# What does a YlxR domain-containing protein want from an antibody?

Target, the YlxR domain-containing protein from Campylobacterota: MAKIINKPTRMCVVCRERSNQLSLLRLQCREGVLESHCGVGRSFYLCFNCIEHKKTPGLLARQCKSNALEMLKNRLKEIVVNDG

Starting binder, an antibody Fv with a heavy chain (HC) and a light chain (LC), each numbered straight through from its first residue: VH: QVQLLESGGKLVKPGGSLRLSCAASGFTLSDYGMIWIRQAPGKGLEWISYIFGFIEAAIYADSLMGRFTISRDNAKNSLYLQMNSLRTEDTAVYYCARRNFDLDDSPYRRRNFLHWGQGTLVTVSS VL: DIVMTQSPLSLPVTPGEPASISCRSSQSLEASRGYKHLEWYLQKPGQSPQLLIYLASKRASGVPDRFSGSGSGTDFTLKISRVEAEDAGVYYCMQNHQPPLTFGGGTKVEIK

Computed backbone of the complex, before any changes:
Amino acid sequence: MAKIINKPTRMCVVCRERSNQLSLLRLQCREGVLESHCGVGRSFYLCFNCIEHKKTPGLLARQCKSNALEMLKNRLKEIVVNDG
Amino acid sequence: QVQLLESGGKLVKPGGSLRLSCAASGFTLSDYGMIWIRQAPGKGLEWISYIFGFIEAAIYADSLMGRFTISRDNAKNSLYLQMNSLRTEDTAVYYCARRNFDLDDSPYRRRNFLHWGQGTLVTVSS
Amino acid sequence: DIVMTQSPLSLPVTPGEPASISCRSSQSLEASRGYKHLEWYLQKPGQSPQLLIYLASKRASGVPDRFSGSGSGTDFTLKISRVEAEDAGVYYCMQNHQPPLTFGGGTKVEIK
Repeated sequence: MAKIINKPTRMCVVCRERSNQLSLLRLQCREGVLESHCGVGRSFYLCFNCIEHKKTPGLLARQCKSNALEMLKNRLKEIVVNDG
Repeated sequence: QVQLLESGGKLVKPGGSLRLSCAASGFTLSDYGMIWIRQAPGKGLEWISYIFGFIEAAIYADSLMGRFTISRDNAKNSLYLQMNSLRTEDTAVYYCARRNFDLDDSPYRRRNFLHWGQGTLVTVSS
Repeated sequence: DIVMTQSPLSLPVTPGEPASISCRSSQSLEASRGYKHLEWYLQKPGQSPQLLIYLASKRASGVPDRFSGSGSGTDFTLKISRVEAEDAGVYYCMQNHQPPLTFGGGTKVEIK
């Protein structure tokens, strides 16, 4: 019997590496505000290693169509604390 | 020039609490991810917790069951581990280490632990 | 959690001879761009762990070229081409692919 090895993978928006979905933060933007994905809207993913990457605020700004970098950073902190 | 110095390890009775400190010098602690790792006598290395640089979010090993809290004081350039409800199984040398993420052309994945402190011994015994 | 399994547990070696340590992970540590999130550390007696290898095959600064790492997927190897007395200690692999960060059980290298 063939072994089933298909596991969901997703791409980190920062490093563009594909990893097991369970190892990634699943995020969304709602009206320019970064949120944990709640089942509504398009999602994107961020790996553990890129949470503190210097390019991450800018890439979140692009995803959320927002130039409020400090707010995006604070929202990410809240998500990591609450989901971690 | 990067240096980490743990302190606060001592003998504590089961059920007690203890706060460990990790003093950093040669760098700004809040710019880097920081980790606590422990090693029970005669045993291997075990990850305890990690605090991210910049965002100060923290993650923990599930085996701690919420008994430990990592934090930092940017004014003192120091990292802390608050340990509550201590058990004899928590007896170990506790190390702090800094995440190396010096940015070169491969910053996406150059995440390792080059700088470690000397460790501080916590003994939990009646 | 990604379980890291090392072998052998103990490795007595005559100085000047090669040594090989195996590390196996319960899930692939390989990323799509070929990055392999596997590190090797050496803990000499009475010392803190020191980084030897990161990204499975890259030597940390100051690590002699007699140390080399290789592997892919779930199977990784640390090799020492000619063991020296100063290489004695416990070697750990660690995955830095996803939390929780997990270590292998260690391989004690002893000089005979």

Every structure and every outcome below is a structure prediction model's opinion of the interface, not a laboratory measurement.

## 1. One CDR-H2 edit and two in CDR-L1

What happens when the starting design, our first incumbent, takes HC Ile55→Lys in CDR-H2 plus LC Ser32→Thr and LC Tyr35→Arg in CDR-L1?

Prediction: the modelled interaction gets weaker, so the incumbent stays. Neither design is placed on the target with any confidence, so there are no contacts to explain the drop.

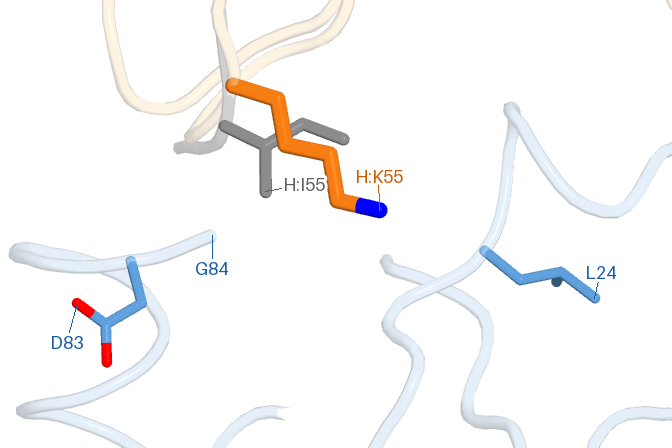
HC Ile55→Lys near target Leu24, Asp83 and Gly84, with the old side chain in gray, the new one in orange and the target's residues in blue. The close-ups each come from a single predicted structure, whose polar contacts are dashed; the description keeps to bonds found in a majority of the models.

## 2. Edits in CDR-H1, CDR-L1 and CDR-L3

Does the starting design gain from HC Gly33→Arg in CDR-H1, LC Ser32→Met in CDR-L1 and LC Leu101→Phe in CDR-L3?

Prediction: no, predicted affinity is lower, and the incumbent is unchanged. The model still finds no dependable placement, so the reason stays open.

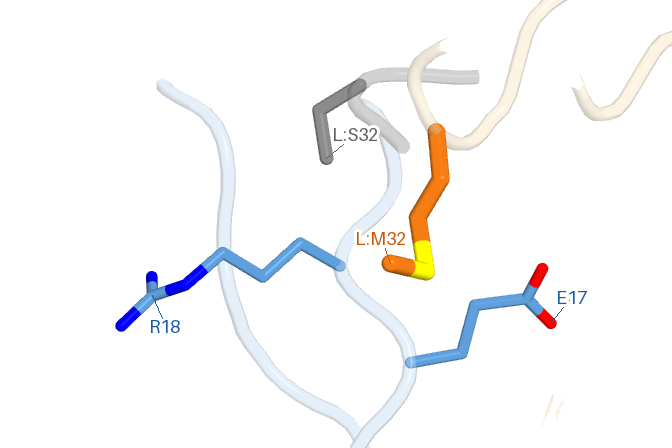
LC Ser32→Met near target Glu17 and Arg18.

## 3. An aspartate in CDR-H3, two edits in CDR-L1

What do HC Pro107→Asp in CDR-H3, LC Tyr35→Thr and LC His37→Tyr in CDR-L1 do together?

Prediction: the modelled interaction gets stronger, and all three edits carry forward. The complex now has a usable pose. LC Thr35 hydrogen-bonds to target Glu17, and LC Tyr37 lightly touches Glu17 and Asn49. HC Asp107 has no lasting contact yet. A small polar Thr plausibly suits acidic Glu17, but the edits came together, so their shares are unknown.

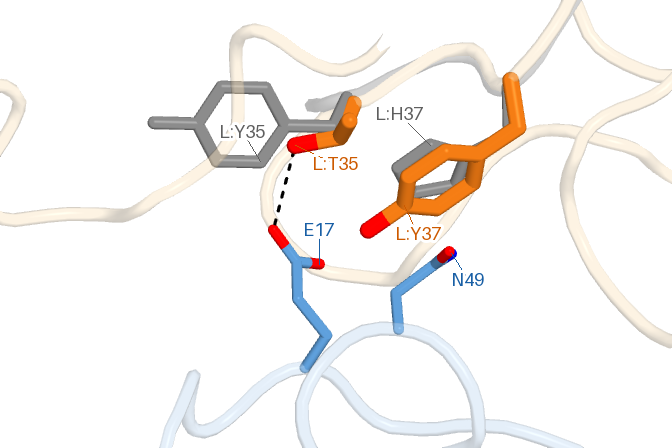
LC Tyr35→Thr and LC His37→Tyr near target Glu17 and Asn49.

## 4. Two CDR-H2 edits and one in CDR-H3

Can the incumbent take HC Ile55→Leu and HC Ala57→Lys in CDR-H2, with HC Arg111→Tyr in CDR-H3?

Prediction: the modelled interaction gets weaker, and the incumbent holds. In it, HC Ile55 rests against target Lys77, HC Ala57 against Lys77 and Val80, and HC Arg111 against Asn49. The candidate has no reliable pose. One likely problem is charge: Lys57 would put a positive group where the target already has Lys77.

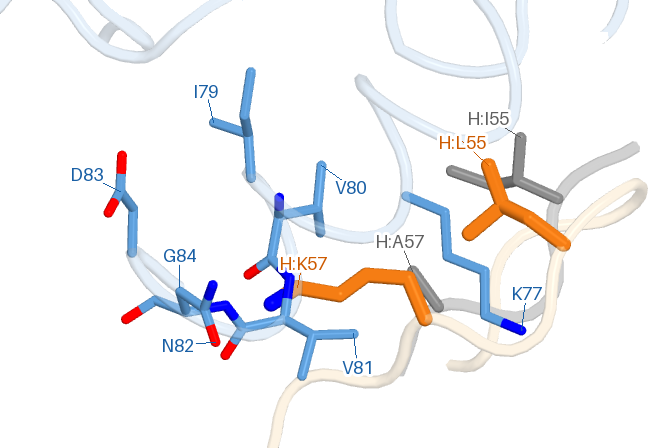
HC Ile55→Leu and HC Ala57→Lys near target Lys77, Val80 and Val81.

## 5. Edits in CDR-H2, CDR-H3 and CDR-L3

How does the incumbent respond to HC Phe54→Asp in CDR-H2, HC Arg99→Lys in CDR-H3 and LC Asn96→Ile in CDR-L3?

Prediction: predicted affinity is much higher, and all three edits join the incumbent. HC Phe54 had lain against target Glu52; Asp54 instead forms a salt bridge with Lys73. HC Lys99 keeps a hydrogen bond to Asn49 but loses Arg99's salt bridge with Glu52, while LC Ile96 only grazes Phe48 and Asn49. Opposite charges meeting at Lys73 probably help, though no single edit is isolated.

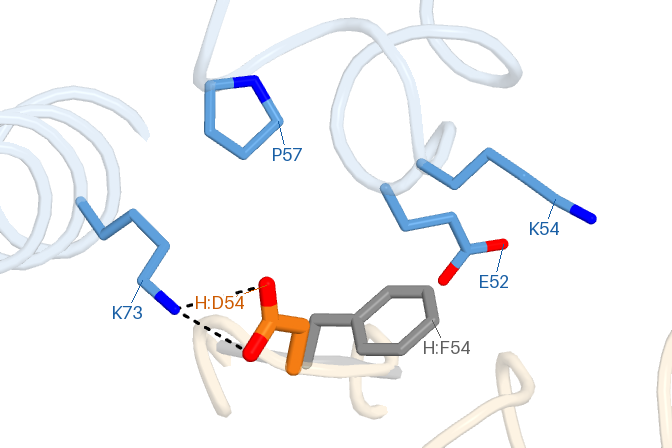
HC Phe54→Asp near target Glu52 and Lys73.

## 6. Two small residues in CDR-H2, one edit in CDR-H3

What follows from HC Gly53→Ala and HC Glu56→Gly in CDR-H2, together with HC Phe113→Ile in CDR-H3?

Prediction: the modelled interaction is about as strong as before, so the incumbent stays. HC Ala53 keeps its backbone hydrogen bond to target Glu52 and adds side-chain contact there. Position 56 touches Lys77 only slightly either way, and position 113 has no lasting contact. HC Gly33 loses its own backbone bond to Glu52, which may offset the gain.

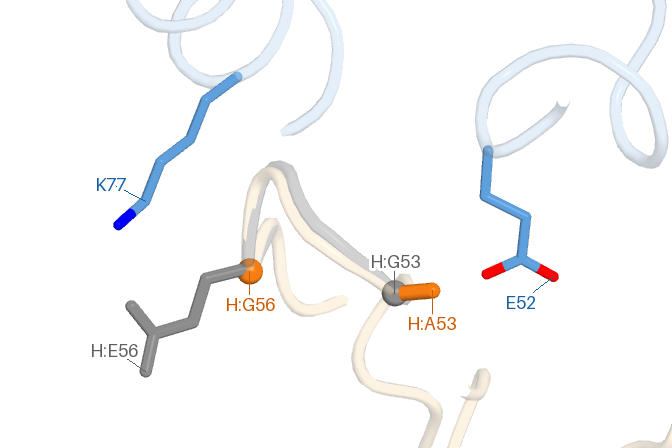
HC Gly53→Ala and HC Glu56→Gly near target Glu52 and Lys77.

## 7. One edit in each of three loops

Would HC Tyr32→His in CDR-H1, HC Phe101→Tyr in CDR-H3 and LC Ser32→Gln in CDR-L1 improve the incumbent?

Prediction: they would not; predicted affinity is lower and nothing carries forward. HC Phe101 had packed against target Asn49 and His53, but Tyr101 turns to Glu52, with a hydrogen bond. LC Gln32 still meets Arg18, now through its backbone. Elsewhere, LC Thr35 loses its bond to Glu17. Tyr's added polarity may be what draws it away from Phe's site.

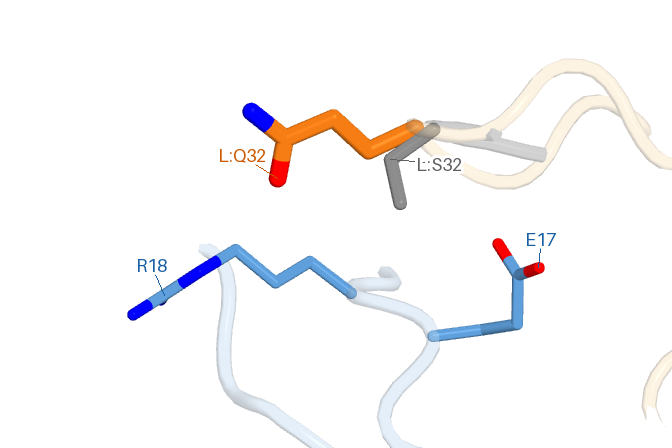
LC Ser32→Gln near target Glu17 and Arg18.

## 8. A lysine and a glycine in CDR-H2, a tryptophan in CDR-H3

What if the incumbent takes HC Asp54→Lys and HC Ala57→Gly in CDR-H2, plus HC Asn112→Trp in CDR-H3?

Prediction: the modelled interaction gets much weaker, and the incumbent remains. It has HC Asp54 bridged to target Lys73, HC Ala57 against Lys77 and Val80, and HC Asn112 just reaching Asn49. The candidate has no trustworthy pose. Swapping Asp54 for Lys probably replaces attraction to Lys73 with repulsion.

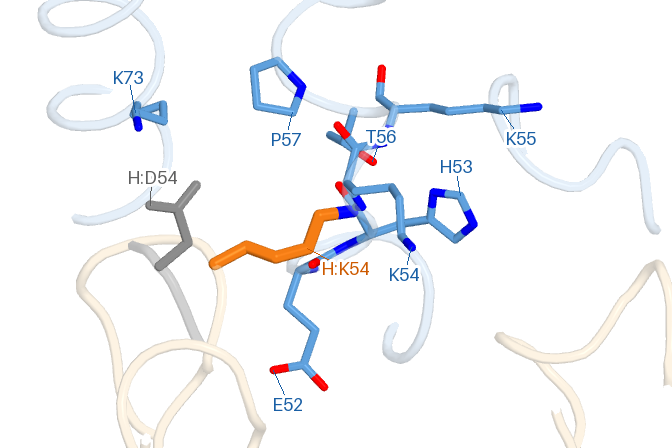
HC Asp54→Lys near target Glu52, Lys55 and Lys73.

## 9. Three edits in CDR-H3

Do HC Lys99→Arg, HC Phe101→Ser and HC Asn112→Lys, all in CDR-H3, help?

Prediction: predicted affinity is lower, and the incumbent stays. HC Arg99 keeps the hydrogen bond to target Asn49, but HC Ser101 loses Phe101's contacts with Asn49 and His53, and HC Lys112 makes no lasting contact. New light-chain contacts do not make up the difference. Ser is probably too small to fill Phe's place.

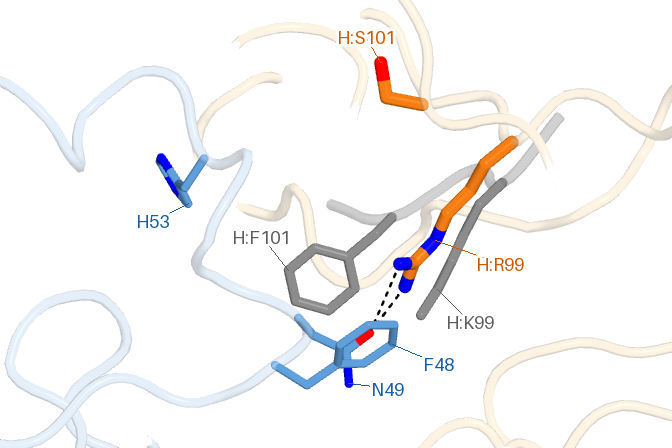
HC Lys99→Arg and HC Phe101→Ser near target Phe48, Asn49 and His53.

## 10. Two CDR-H2 edits and an aspartate in CDR-L1

Can HC Asp54→Glu and HC Ile55→Tyr in CDR-H2 be combined with LC Arg33→Asp in CDR-L1?

Prediction: the modelled interaction gets much weaker, with no edit kept. The incumbent sets HC Ile55 against target Lys73, Leu76 and Lys77, and LC Arg33 against Glu17. The candidate loses its dependable pose. Glu54 keeps the negative charge, so charge there cannot be the whole story; Asp33 facing acidic Glu17 is a likelier fault.

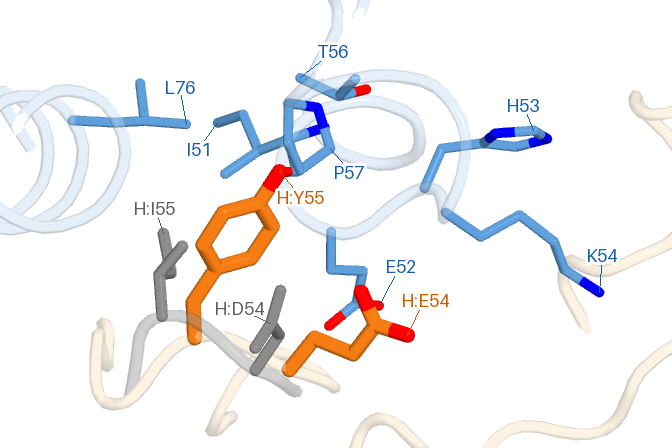
HC Asp54→Glu and HC Ile55→Tyr near target Ile51, Glu52 and Leu76.

## 11. Conservative edits in three loops

How do HC Tyr32→Phe in CDR-H1, HC Leu103→Met in CDR-H3 and LC Ser32→Asn in CDR-L1 fare?

Prediction: predicted affinity is lower, and the incumbent is kept. Yet the contacts hardly move. HC Phe32 brushes target Glu52 as Tyr32 did, HC Met103 adds slight touches to Glu17 and His53, and the LC Asn32 side chain still hydrogen-bonds to Arg18's backbone. Nothing here explains the loss.

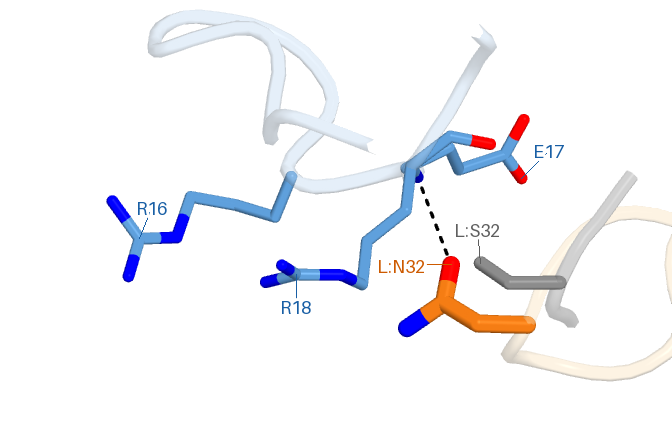
LC Ser32→Asn near target Arg16, Glu17 and Arg18.

## 12. A serine in CDR-H2 and two light-chain edits

Is there a gain from HC Gly53→Ser in CDR-H2, LC Thr35→His in CDR-L1 and LC Gln98→Leu in CDR-L3?

Prediction: there is none; the modelled interaction gets much weaker, and the incumbent stands. Oddly, HC Ser53 adds hydrogen bonds to target Glu52 and Lys77, LC His35 keeps its bond to Glu17, and LC Leu98 sits against Ser23. HC Asp54 does lose packing on Lys73, but the contacts do not account for so large a fall.

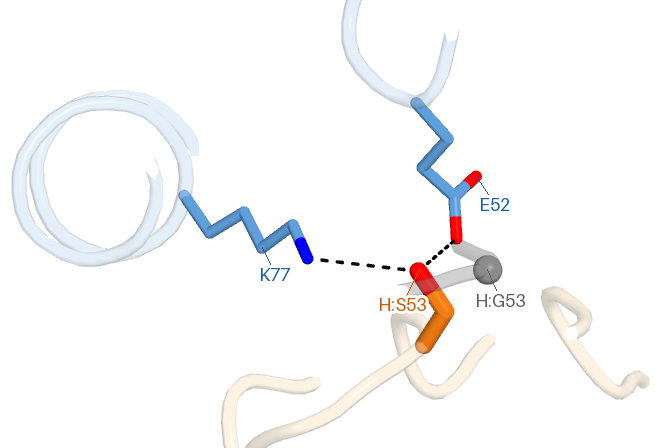
HC Gly53→Ser near target Glu52 and Lys77.

## 13. Two CDR-H2 edits and a methionine in CDR-H3

What happens with HC Gly53→Asn and HC Ala57→Gly in CDR-H2, plus HC Phe101→Met in CDR-H3?

Prediction: predicted affinity is much lower, and the incumbent is unchanged. HC Asn53 keeps the backbone bond to target Glu52. HC Gly57, however, only skims Lys77 and Val81, where Ala57 had packed on Lys77 and Val80, and HC Met101 loses His53. Gly's missing side chain probably costs nonpolar contact.

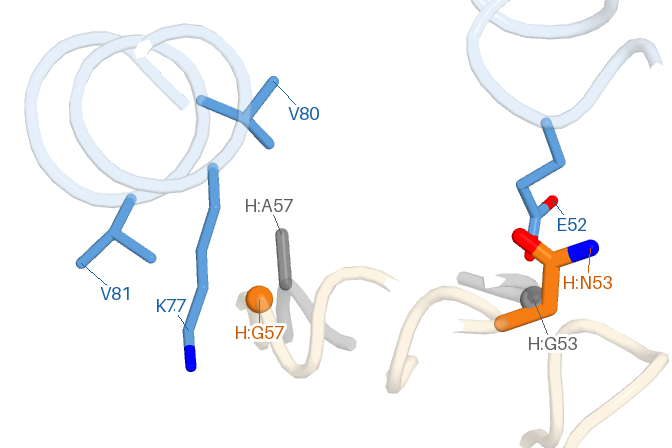
HC Gly53→Asn and HC Ala57→Gly near target Glu52, Lys77 and Val80.

## 14. Edits in CDR-H1, CDR-H2 and CDR-H3

Could HC Gly33→Asp in CDR-H1, HC Asp54→Asn in CDR-H2 and HC Leu103→Val in CDR-H3 work together?

Prediction: the modelled interaction gets weaker, and the incumbent stays. HC Asp33 sits near target Glu52, and HC Tyr50 and HC Gly53 lose their bonds to that residue. HC Asn54 gives up the salt bridge with Lys73. Like charges at Glu52 and a lost opposite charge at Lys73 both fit the result.

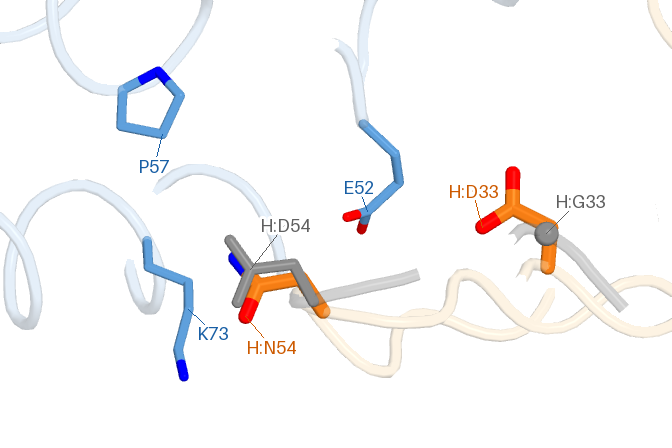
HC Gly33→Asp and HC Asp54→Asn near target Glu52 and Lys73.

## 15. One CDR-H1 edit and two in CDR-H2

Does the incumbent tolerate HC Gly33→Arg in CDR-H1 with HC Phe52→Leu and HC Asp54→Glu in CDR-H2?

Prediction: it does not; predicted affinity is much lower and the edits are dropped. The incumbent's HC Phe52 lies against target Phe48, Ile51, Glu52 and Val80. The candidate has no reliable pose. Leu is smaller and lacks Phe's aromatic ring, so it may cover this nonpolar patch less well.

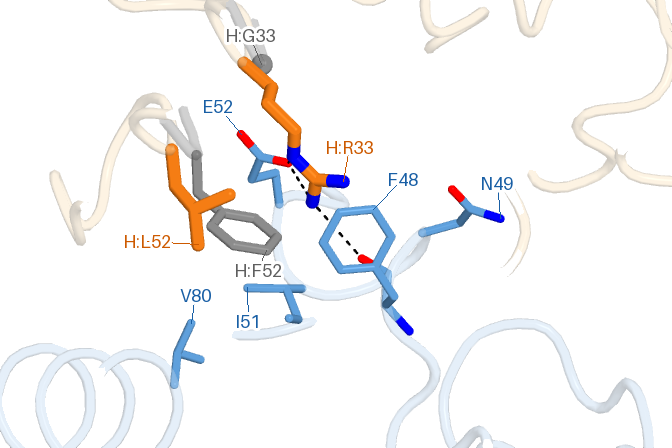
HC Gly33→Arg and HC Phe52→Leu near target Phe48, Ile51, Glu52 and Val80.

## 16. Two small residues in CDR-H2, a glutamate in CDR-H3

What do HC Gly53→Ala and HC Glu56→Gly in CDR-H2 do when joined by HC Asp102→Glu in CDR-H3?

Prediction: the modelled interaction gets stronger, and all three edits carry forward. HC Ala53 keeps its backbone bond to target Glu52 and adds packing there, and LC Leu101 now rests on Phe48. The same CDR-H2 pair made no difference alongside HC Phe113→Ile. Either HC Glu102 helps or Ile113 held the pair back; neither residue has lasting target contact, so the contacts cannot decide.

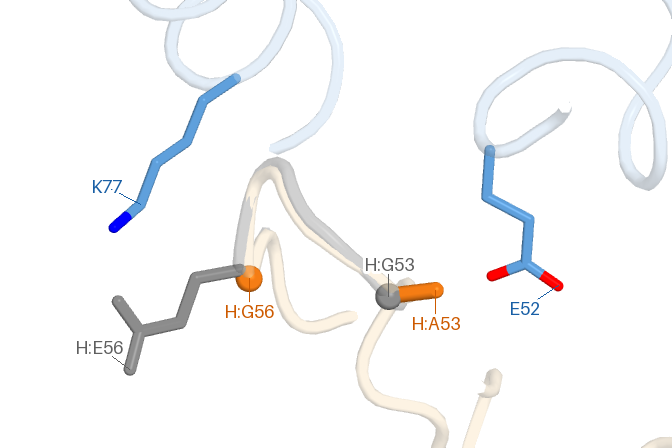
HC Gly53→Ala and HC Glu56→Gly near target Glu52 and Lys77.

## 17. Three light-chain edits

How does the new incumbent take LC Ala31→His and LC Ser32→Arg in CDR-L1, with LC Ile96→Gln in CDR-L3?

Prediction: predicted affinity is much lower, and the incumbent stays. LC His31 still packs on target Glu17, but LC Arg32 loses Ser32's hydrogen bond to Arg18's backbone, and LC Gln96 loses the backbone bond to Asn49. HC Phe101 also leaves Asn49, Cys50 and His53. Arg beside Arg18 probably brings repulsion.

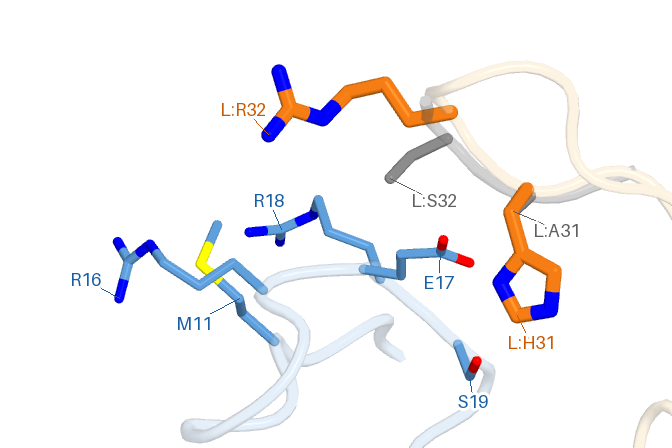
LC Ala31→His and LC Ser32→Arg near target Glu17 and Arg18.

## 18. A tyrosine in CDR-H3 and two light-chain edits

Would HC Lys99→Tyr in CDR-H3, LC Thr35→Val in CDR-L1 and LC His97→Asp in CDR-L3 improve matters?

Prediction: no, the modelled interaction gets much weaker, and the incumbent is retained. HC Tyr99 keeps the bond to target Asn49 but loses the salt bridge with Glu52. LC Val35 loses the hydrogen bond to Glu17, while LC Asp97 gains one to Ser23. An uncharged Tyr and a nonpolar Val probably serve these acidic residues poorly.

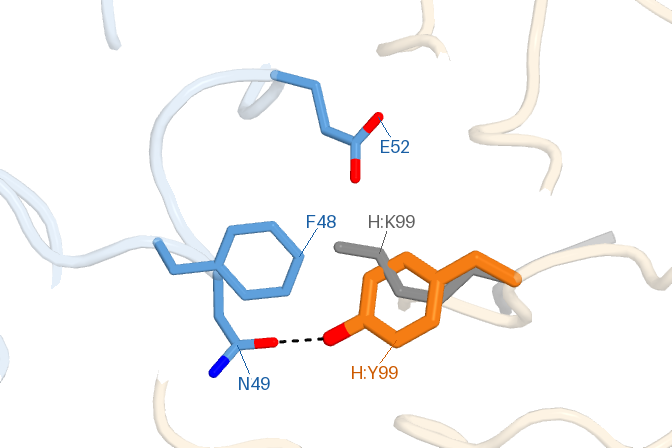
HC Lys99→Tyr near target Phe48, Asn49 and Glu52.

## What this target wants from a binder

The overall best is the candidate from trial 16, with a much higher predicted affinity than the starting design: VH: QVQLLESGGKLVKPGGSLRLSCAASGFTLSDYGMIWIRQAPGKGLEWISYIFADIGAAIYADSLMGRFTISRDNAKNSLYLQMNSLRTEDTAVYYCARKNFELDDSDYRRRNFLHWGQGTLVTVSS VL: DIVMTQSPLSLPVTPGEPASISCRSSQSLEASRGTKYLEWYLQKPGQSPQLLIYLASKRASGVPDRFSGSGSGTDFTLKISRVEAEDAGVYYCMQIHQPPLTFGGGTKVEIK

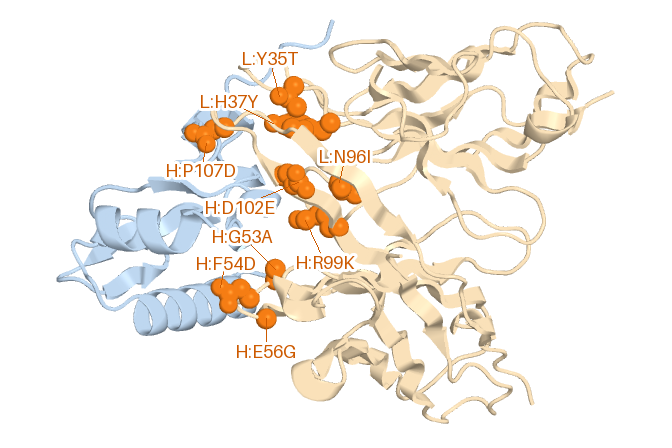
The whole final complex, with the target in pale blue, the binder in pale orange and the side chains that differ from the start as orange spheres.

The predictions favor a CDR-H2 that is nonpolar around one well-placed acid. HC Phe52 covers target Phe48, Ile51 and Val80, while HC Ile55 and HC Ala57 pack along Lys73, Leu76, Lys77 and Val80. HC Asp54 pairs with Lys73; Lys, Asn and Glu there appear only in weaker candidates. At HC 53, Ala is accepted, while Ser and Asn came with large losses.

In CDR-H3, they favor HC Lys99, which meets Glu52 and Asn49, and an aromatic Phe at HC 101, since Tyr, Ser and Met all accompany losses. HC Asp107 ends up in a salt bridge with Lys55.

In the light chain, they favor small, polar Ser32 and Thr35 near Arg18 and Glu17, with LC Arg33 and LC Tyr37 also meeting Glu17. LC Ile96 reaches Asn49 through its backbone.

Best avoided are acids near Glu17 or Glu52, and added positive charge near Arg18, Lys73 or Lys77. Because edits always came in threes, these are leanings, not proven single-residue effects.